Point mutations in a nanobody against a NUDIX hydrolase

The target is a NUDIX hydrolase from Heliorestis.

Target sequence: MFRHRMRAAAILVNAQKQVLLIHHRHPRRQYHWLSPPGGGVEKGETIFEAAEREMLEECNLHCKAQKLLYVVEWLDEVRKIHHLELYIQVQYLAGTLQKGRDPEVDEKDQMIFDCFFMTEKEIRAAILPVYPTILRNQFWQDYERNFQNHQVYLGREVEEL

Starting nanobody, numbered sequentially along the chain: QVQLQESGGGLVQAGGSLRLSCAASGRTFSIIIMGWFRQAPGKEREFVAAINVIKGRTKYVDSVKGRFTISRDNSKNTVYLEMNSLKPEDTAVYYCGAMNHPRGRVSDPEKYQYWGQGTQVTVSS

In silico complex, binder last:
Amino acid sequence: MFRHRMRAAAILVNAQKQVLLIHHRHPRRQYHWLSPPGGGVEKGETIFEAAEREMLEECNLHCKAQKLLYVVEWLDEVRKIHHLELYIQVQYLAGTLQKGRDPEVDEKDQMIFDCFFMTEKEIRAAILPVYPTILRNQFWQDYERNFQNHQVYLGREVEEL
Amino acid sequence: QVQLQESGGGLVQAGGSLRLSCAASGRTFSIIIMGWFRQAPGKEREFVAAINVIKGRTKYVDSVKGRFTISRDNSKNTVYLEMNSLKPEDTAVYYCGAMNHPRGRVSDPEKYQYWGQGTQVTVSS
């Protein structure tokens, strides 16, 4: 029986053409991956509000949501969750980049390991998985065209093991 | 960045057993899934079995369930395919593949980034 979950994530590109990514660590499953700041959409929030809130919580940055860039569906067959992942272009307003932490969780159980800006070249060379996968390919062309006429819906990914 | 080397193939009589090994070297910490595929002459490469090397979860093609077992030894960065009750139709070159992400159908060879050279398994009647 599948649950549905909406996740909103913030895409921030700085003046040096680097995108902000979080190095996630699953403390019990030994998984590491890179993805933009983001999390579950809470009751009463829009996806824009969720992206702004998560940026503050996870990276200590104030930002303004501008545009929905991409939608990815992710079917997690292991955990029986049907994710709808929404990637939101944001504009930096204020703050200094600082990794967030969940105060109710011990340091060894924190999901956020680090956060930093990465260039296209660094992302293409990254050893860890990078989500959304478009960051390794078409994203940079879409960015150079100011997201004019880009493909928003990117389809479904499946995790079965 | 990652090299895969299969071994353990050979000639065996029907009903017999073989154990294949796939040793990974290089930047192996990024590997999430390892899988076995096989290819008989004139046929497409077909999925046999896969394992999540972190969590140990497995999947098999129906035709080998109950006969083949995939397992891992992370201390050696090695995955095994134990093949029992072998049949002539199991004759093929067996390839090991590795996937550096969990979001892909394990039966889809296009989702694997690394491949070995293959090892021949021949089952005689």
């Amino acid at each position: 029986m599948f649950r549905h979950r909406m996740r909103a994530a913030a895409i921030l590109v700085n003046a040096q053409k680097q995108v902000l990514l979080i190095h996630h660590r699953h403390p019990r499953r030994q998984y590491h991956w890179l993805s933009p700041p983001g999390g579950g959409v809470e009751k009463g929030e829009t996806i824009f509000e969720a992206a702004e809130r998560e940026m503050l919580e996870e990276c200590n940055l104030h930002c303004k949501a501008q545009k929905l860039l991409y939608v990815v569906e992710w079917l997690d067959e292991v955990r029986k969750i049907h994710h709808l992942e929404l990637y939101i272009q944001v504009q930096y307003l204020a703050g200094t980049l600082q990794k967030g932490r969940d105060p109710e969780v011990d340091e060894k159980d924190q999901m956020i390991f680090d956060c930093f800006f990465m260039t296209e070249k660094e992302i293409r060379a990254a050893i860890l998985p990078v989500y959304p996968t478009i960051l390794r390919n078409q994203f940079w062309q879409d960015y150079e065209r100011n997201f004019q006429n880009h493909q928003v819906y990117l389809g479904r990914e499946v995790e079965e093991l | 960045q990652v090299q895969l080397q299969e071994s353990g193939g050979g000639l065996v009589q029907a009903g017999g057993s073989l154990r294949l090994s796939c040793a990974a070297s290089g930047r192996t910490f990024s590997i999430i899934i390892m899988g076995w595929f096989r290819q008989a002459p004139g046929k497409e490469r077909e999925f046999v079995a896969a394992i999540n090397v972190i969590k140990g979860r497995t999947k098999y093609v129906d035709s080998v369930k109950g006969r083949f077992t995939i397992s891992r030894d992370n201390s050696k960065n090695t995955v095994y395919l134990e093949m029992n009750s072998l049949k002539p139709e199991d004759t093929a070159v067996y390839y090991c593949g590795a996937m550096n992400h969990p979001r892909g159908r394990v039966s889809d060879p296009e989702k694997y980034q690394y491949w070995g050279q293959g090892t021949q398994v021949t089952v005689s009647s």

All structures and outcomes here are computational predictions, with no experiment behind them.

The first variant changed nanobody Arg57, in CDR2, to Ile. The arginine lay against Val78 and Leu161 of the target. The predicted effect was negative, and the variant could not be placed reliably on the target. Although both partners are hydrophobic, the short, branched isoleucine may have lacked the reach of arginine's long aliphatic stem.

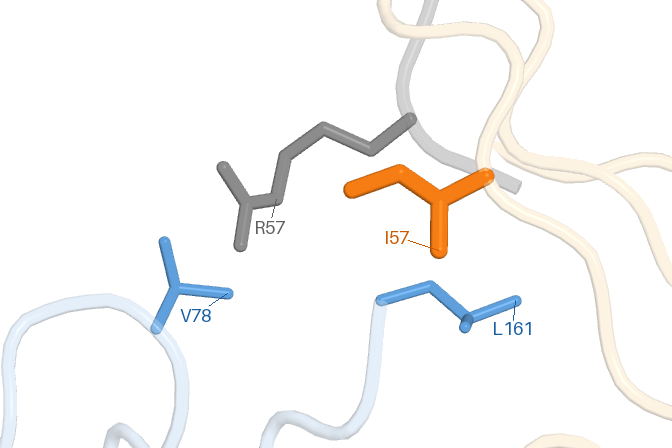
Arg57 to Ile near target Val78 and Leu161, with the old side chain in gray, the new one in orange and target residues in blue. Dashes in these pictures mark polar contacts in a single prediction; the text follows the consensus of the predictions, so the two can differ.

In CDR1, Ile33, which also touched target Leu161, was mutated to Arg. This variant underperformed the parent, still the starting design, in silico. No dependable binding geometry emerged. A bulky, charged group was probably a poor replacement in a contact between two hydrophobic side chains.

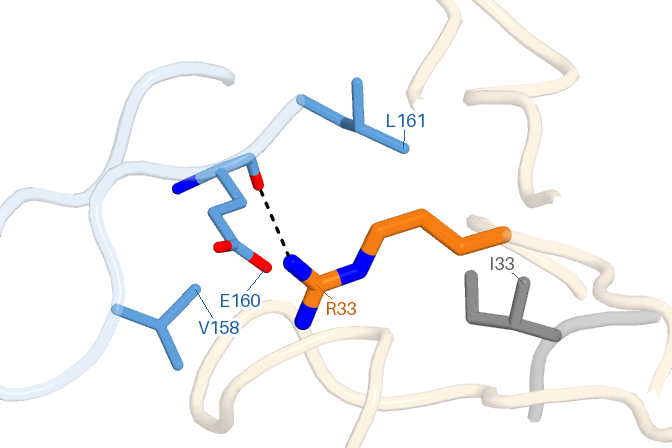
Ile33 to Arg, with target Val158, Glu160 and Leu161.

Arg103 to Ile altered CDR3, where the arginine rested against target Trp74, Tyr131 and Glu157 and formed salt bridges with Glu85 and Glu157. The predicted effect was strongly negative, with no convincing model of the complex. Arginine suits a site that is both aromatic and acidic, because its flat guanidinium group can lie against rings while pairing with carboxylates. Isoleucine presumably left those acids without a partner.

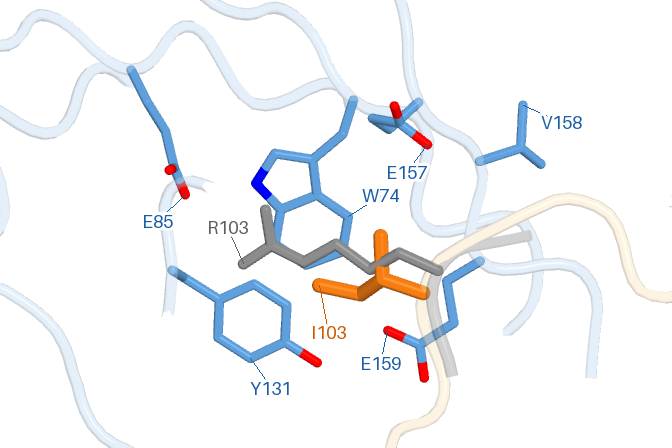
Arg103 to Ile, with target Trp74, Glu85, Tyr131, Glu157, Val158 and Glu159.

Next, CDR2 Asn52 became Val. The asparagine touched target Leu161 and hydrogen-bonded to its backbone. In silico, the variant fell far below the parent, and its placement was uncertain. Valine is similar in size but has no side-chain donor or acceptor, so the missing hydrogen bond was a likely cause.

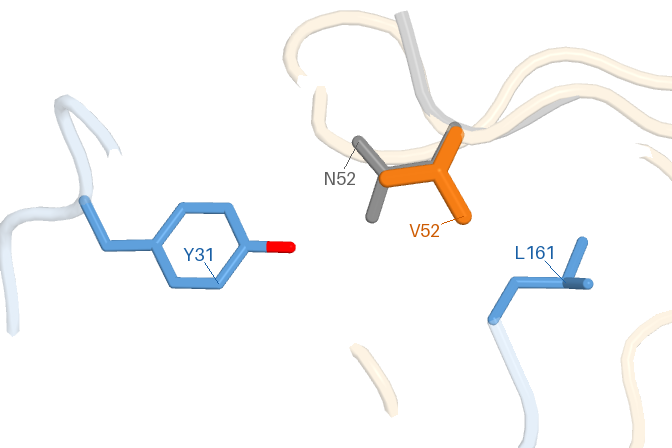
Asn52 to Val, overlaid on the parent complex, with target Tyr31 and Leu161.

One variant combined Lys55 to Ile in CDR2 with Val106 to His in CDR3. Lys55 sat near the like charges of target Arg29 and Arg79, while Val106 touched target Glu160 and Leu161 and hydrogen-bonded to Glu160 through its own backbone. The pair had a large negative predicted effect and gave no trustworthy complex. Any relief of charge repulsion may have been outweighed by a poorly fitting histidine, but the two mutations could not be judged separately.

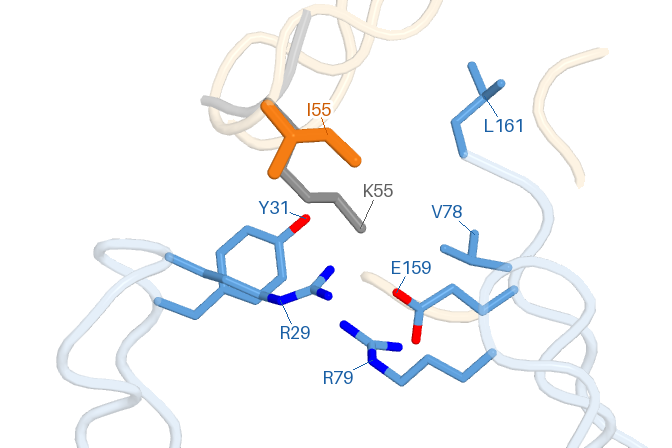
Lys55 to Ile from the double variant, overlaid on the parent complex, with target Arg29, Tyr31, Val78, Arg79, Glu159 and Leu161.

Ser30 to Ile in CDR1 was paired with Lys55 to Arg. The serine only grazed target Ile127, and the lysine again started beside target Arg29 and Arg79. This variant outperformed the parent in silico and replaced it. Ile30 now made a hydrophobic contact with Ile127. Arg55 remained near the two positive charges, but it also touched target Val78 and Leu161, formed a salt bridge with Glu159 and hydrogen-bonded to the Leu161 backbone. Nanobody Lys59 lost its contact with Leu161. The added contacts plausibly outweighed that loss, though neither mutation could be credited alone.

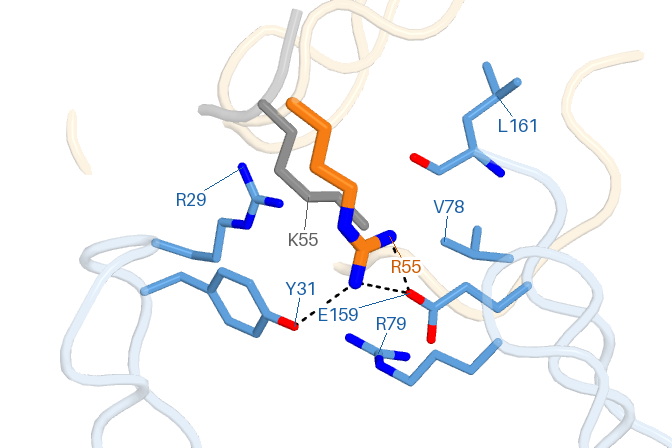
Lys55 to Arg, with target Arg29, Tyr31, Val78, Arg79, Glu159 and Leu161.

On this new parent, Ile54 to Gly removed a CDR2 side chain that leaned on target Arg29. The predicted effect was positive, and the mutation was carried forward. Gly54 had no consistent contact with the target, but nanobody Lys59 regained its contact with Leu161. A smaller, more flexible residue may have let the loop settle better, suggesting that the isoleucine's contact had been worth little.

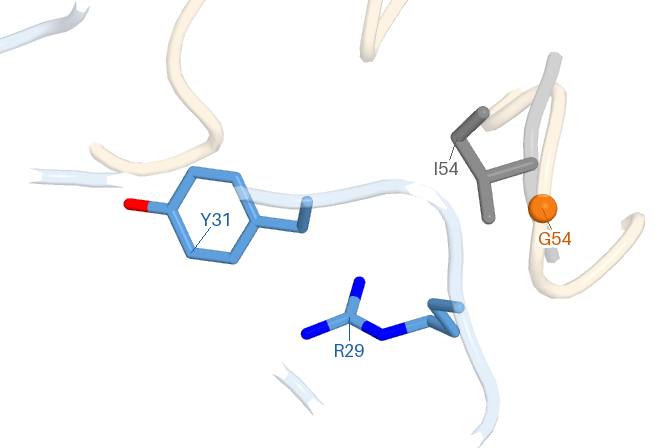
Ile54 to Gly, with target Arg29 and Tyr31.

Two CDR3 neighbors were then changed together, Gly104 to Arg and Arg105 to Tyr. The glycine shared a backbone-to-backbone hydrogen bond with target Val158. The arginine touched target Val158 and Glu160 and formed salt bridges with Glu77 and Glu160. The variant underperformed badly in silico and had no well-defined position on the target. A large side chain at 104 could have obstructed the close backbone approach, and tyrosine at 105 could not form salt bridges. Either or both may have been responsible.

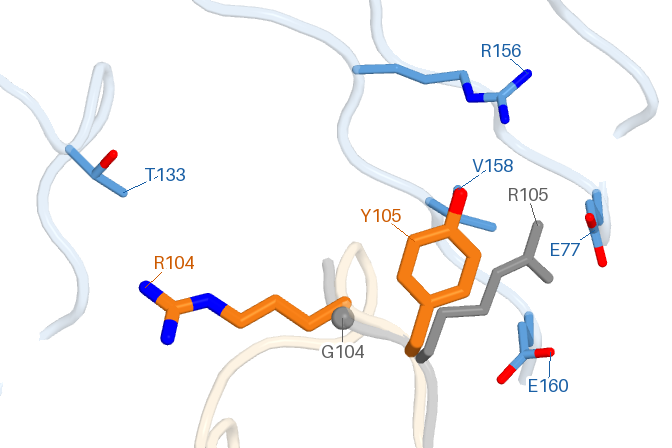
Gly104 to Arg and Arg105 to Tyr, overlaid on the parent complex, with target Glu77, Thr133, Arg156, Val158 and Glu160.

Another variant joined Lys59 to His in CDR2 with Arg103 to Ile. Lys59 formed a salt bridge with target Glu160 and touched Leu161, and Arg103 occupied its aromatic, acidic site. The predicted effect was again strongly negative. The nanobody adopted a different orientation, with Ile103 against target Phe116, Met118 and Glu122 and His59 making no lasting contact. Since Arg103 to Ile had already been very damaging alone, it may have been enough to explain this result.

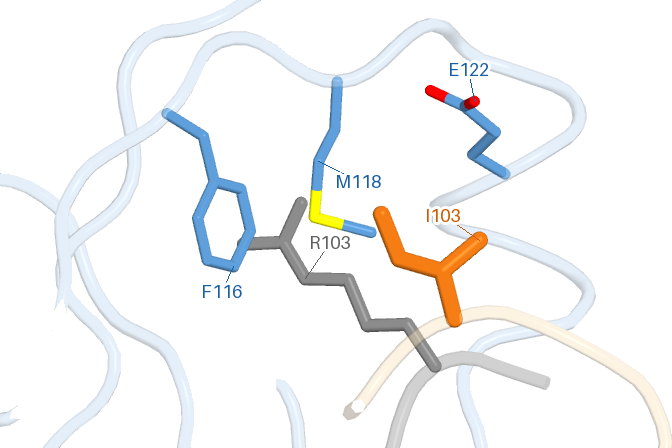
Arg103 to Ile, with the parent overlaid on the variant's orientation and target Phe116, Met118 and Glu122 drawn.

CDR3 Pro102, which lay against target Tyr31 and Glu159, was changed to Lys. The parent outperformed this variant in silico. The lysine kept both contacts and added a salt bridge with Glu159, but it also came near the positive charge of target Arg79, and nanobody Lys59 lost touch with Leu161. Repulsion and the loss of proline's rigidity may have cost more than the salt bridge supplied.

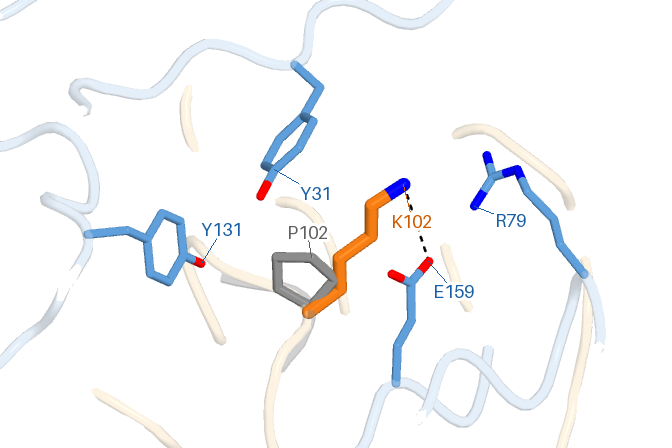
Pro102 to Lys, with target Tyr31, Arg79, Tyr131 and Glu159.

Gly104 to Pro changed only the residue whose backbone bonded to target Val158. A large negative effect was predicted, and the complex could not be modelled with confidence. Proline lacks a backbone NH and tightly restricts the chain, either of which could disrupt that pairing. Together with the earlier variant containing Arg104, this suggested a need for glycine's small size and conformational freedom.

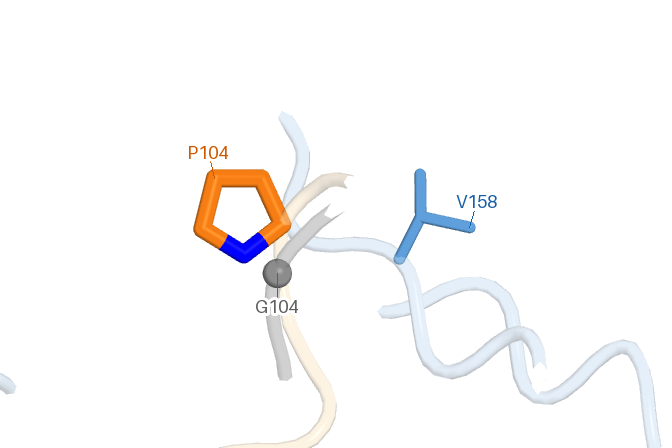
Gly104 to Pro, overlaid on the parent complex, with target Val158.

Pro102 to Lys was then combined with Arg105 to Lys. In the parent, the proline touched target Tyr31 and Glu159, while the arginine paired with target Glu77 and Glu160 and lay against Val158 and Glu160. This variant underperformed by a wide margin in silico. Lys102 made the same contacts as before, whereas Lys105 kept only the Glu160 salt bridge. The drop exceeded that for Lys102 alone, implying that, at least in this combination, positive charge did not substitute for arginine's broader head group.

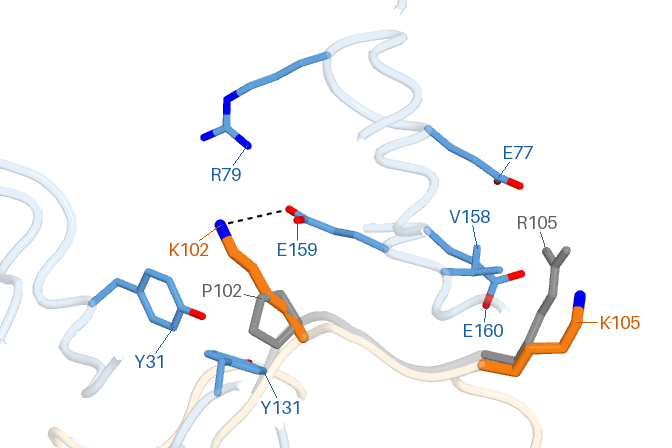
Pro102 to Lys and Arg105 to Lys, with target Tyr31, Glu77, Arg79, Tyr131, Val158, Glu159 and Glu160.

Arg103 to Val placed a smaller residue in the site formed by target Trp74, Tyr131, Glu85 and Glu157. Its predicted effect was strongly negative, and no reliable binding mode was found. Like isoleucine, valine offered neither the length nor the charge that this site appeared to need.

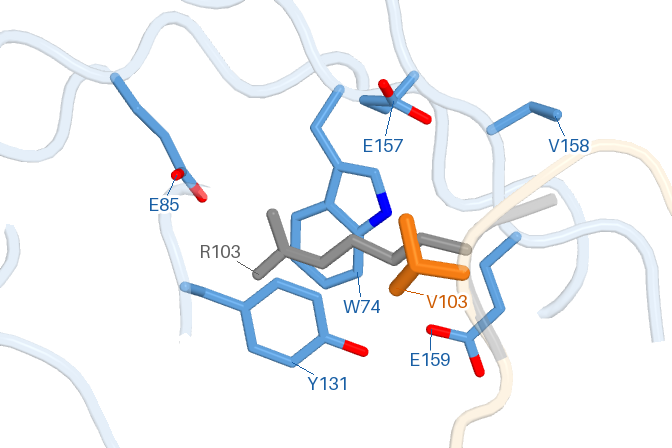
Arg103 to Val, with target Trp74, Glu85, Tyr131, Glu157, Val158 and Glu159.

In CDR2, Asn52 to Tyr accompanied Arg55 to Lys. Both original residues touched target Leu161 and hydrogen-bonded to its backbone, and Arg55 also contacted target Arg29 and Val78 and paired with Glu159. In silico, the variant did far worse than the parent, with its position on the target unresolved. Tyrosine was probably too large to reproduce the asparagine's bond, and lysine had earlier lacked the contacts that arginine made at 55. Their individual shares remained unknown.

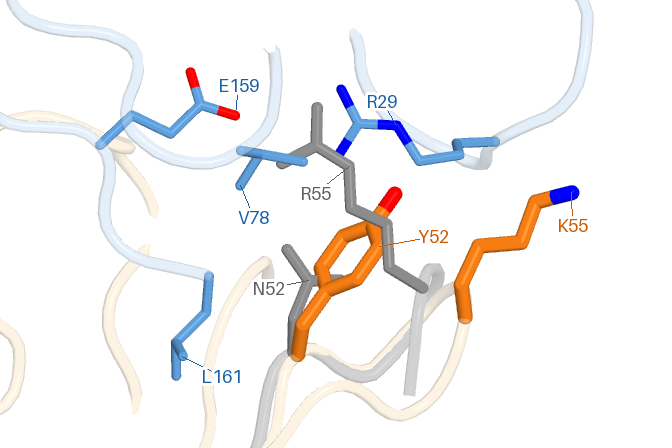
Asn52 to Tyr and Arg55 to Lys, overlaid on the parent complex, with target Arg29, Val78, Glu159 and Leu161.

Phe29 to Pro in CDR1 came with Asn100 to Val in CDR3. The phenylalanine rested on target Ile127, and the asparagine hydrogen-bonded to that residue's backbone. The predicted effect was negative. Pro29 only brushed Ile127, and Val100 made marginal contact with target Pro129. Elsewhere, nanobody Arg55 lost target Val78, and nanobody Pro102 lost target Tyr31 and Glu159. Loosening the hold around Ile127 seemed to disturb the wider interface, through one mutation or both.

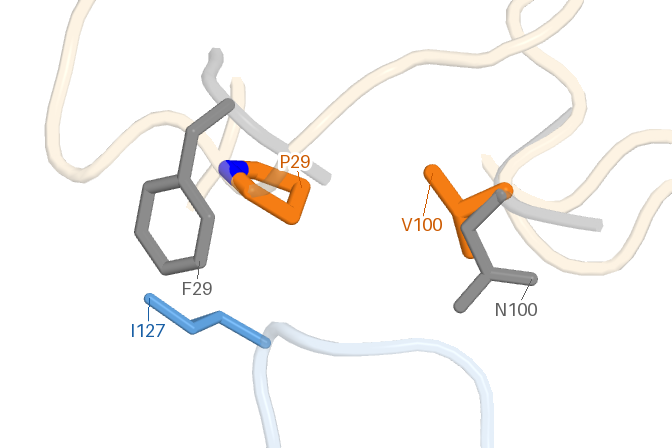
Phe29 to Pro and Asn100 to Val, with the parent overlaid on the variant's orientation and target Ile127 drawn.

CDR3 His101, which touched target Pro129, was mutated to Asp. The variant outperformed the parent in silico and was kept. Asp101 retained the Pro129 contact and added both a contact and a hydrogen bond with target Tyr131. A carboxylate is a good acceptor for a tyrosine hydroxyl, which may explain the gain.

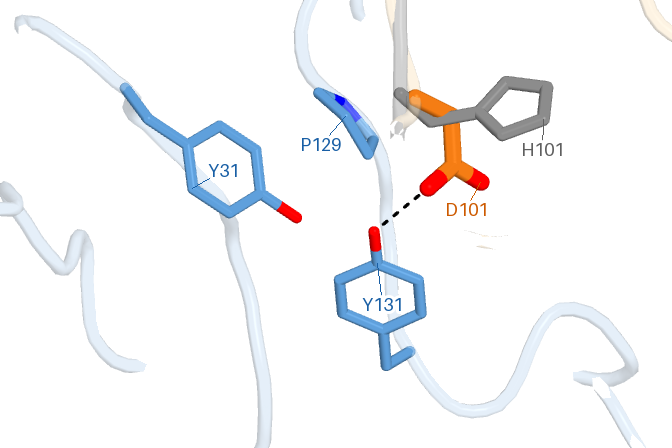
His101 to Asp, with target Tyr31, Pro129 and Tyr131.

That variant was the best overall, carrying Ser30 to Ile, Ile54 to Gly, Lys55 to Arg and His101 to Asp. It far outperformed the starting design in silico, although its predicted interface was only moderately confident.

Final nanobody: QVQLQESGGGLVQAGGSLRLSCAASGRTFIIIIMGWFRQAPGKEREFVAAINVGRGRTKYVDSVKGRFTISRDNSKNTVYLEMNSLKPEDTAVYYCGAMNDPRGRVSDPEKYQYWGQGTQVTVSS

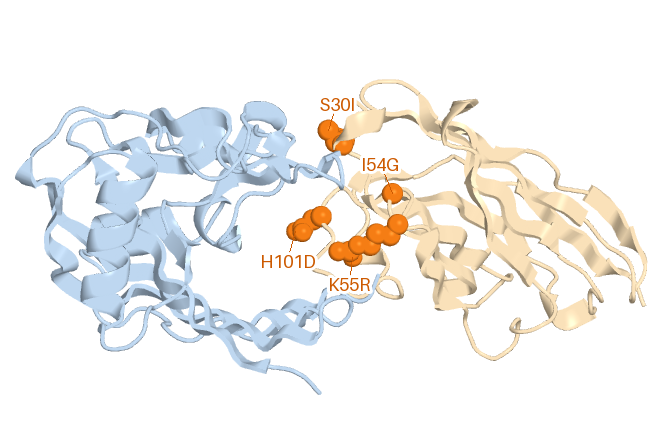
The final complex, with the target in pale blue, the nanobody in pale orange and the mutated side chains as orange spheres.

Against this target, the predictions favor a nanobody that holds the stretch from Glu157 to Leu161. In CDR3, they favor Arg103 in the site made by target Trp74, Glu85, Tyr131 and Glu157, a rigid Pro102, and Gly104 for backbone pairing with target Val158. Arginine also appeared preferable at 105, although the final model lacked its salt bridges and placed it near target Arg156. Around target Leu161, they favor hydrophobic Ile33, hydrogen-bonding Asn52 and long arginines at 55 and 57, with little bulk at 54. Nanobody Lys59 and Val106 added contacts with target Glu160 and Leu161, but neither was tested alone.

At target Ile127, the models favor hydrophobic contact from nanobody Ile30 and a hydrogen bond from Asn100, both supported only by paired mutations, and they favor an acceptor at nanobody position 101 for target Tyr131. They disfavor replacing the interface arginines with short hydrophobic residues, adding positive charge at 33 or 102, and giving up hydrogen bonds to the target backbone.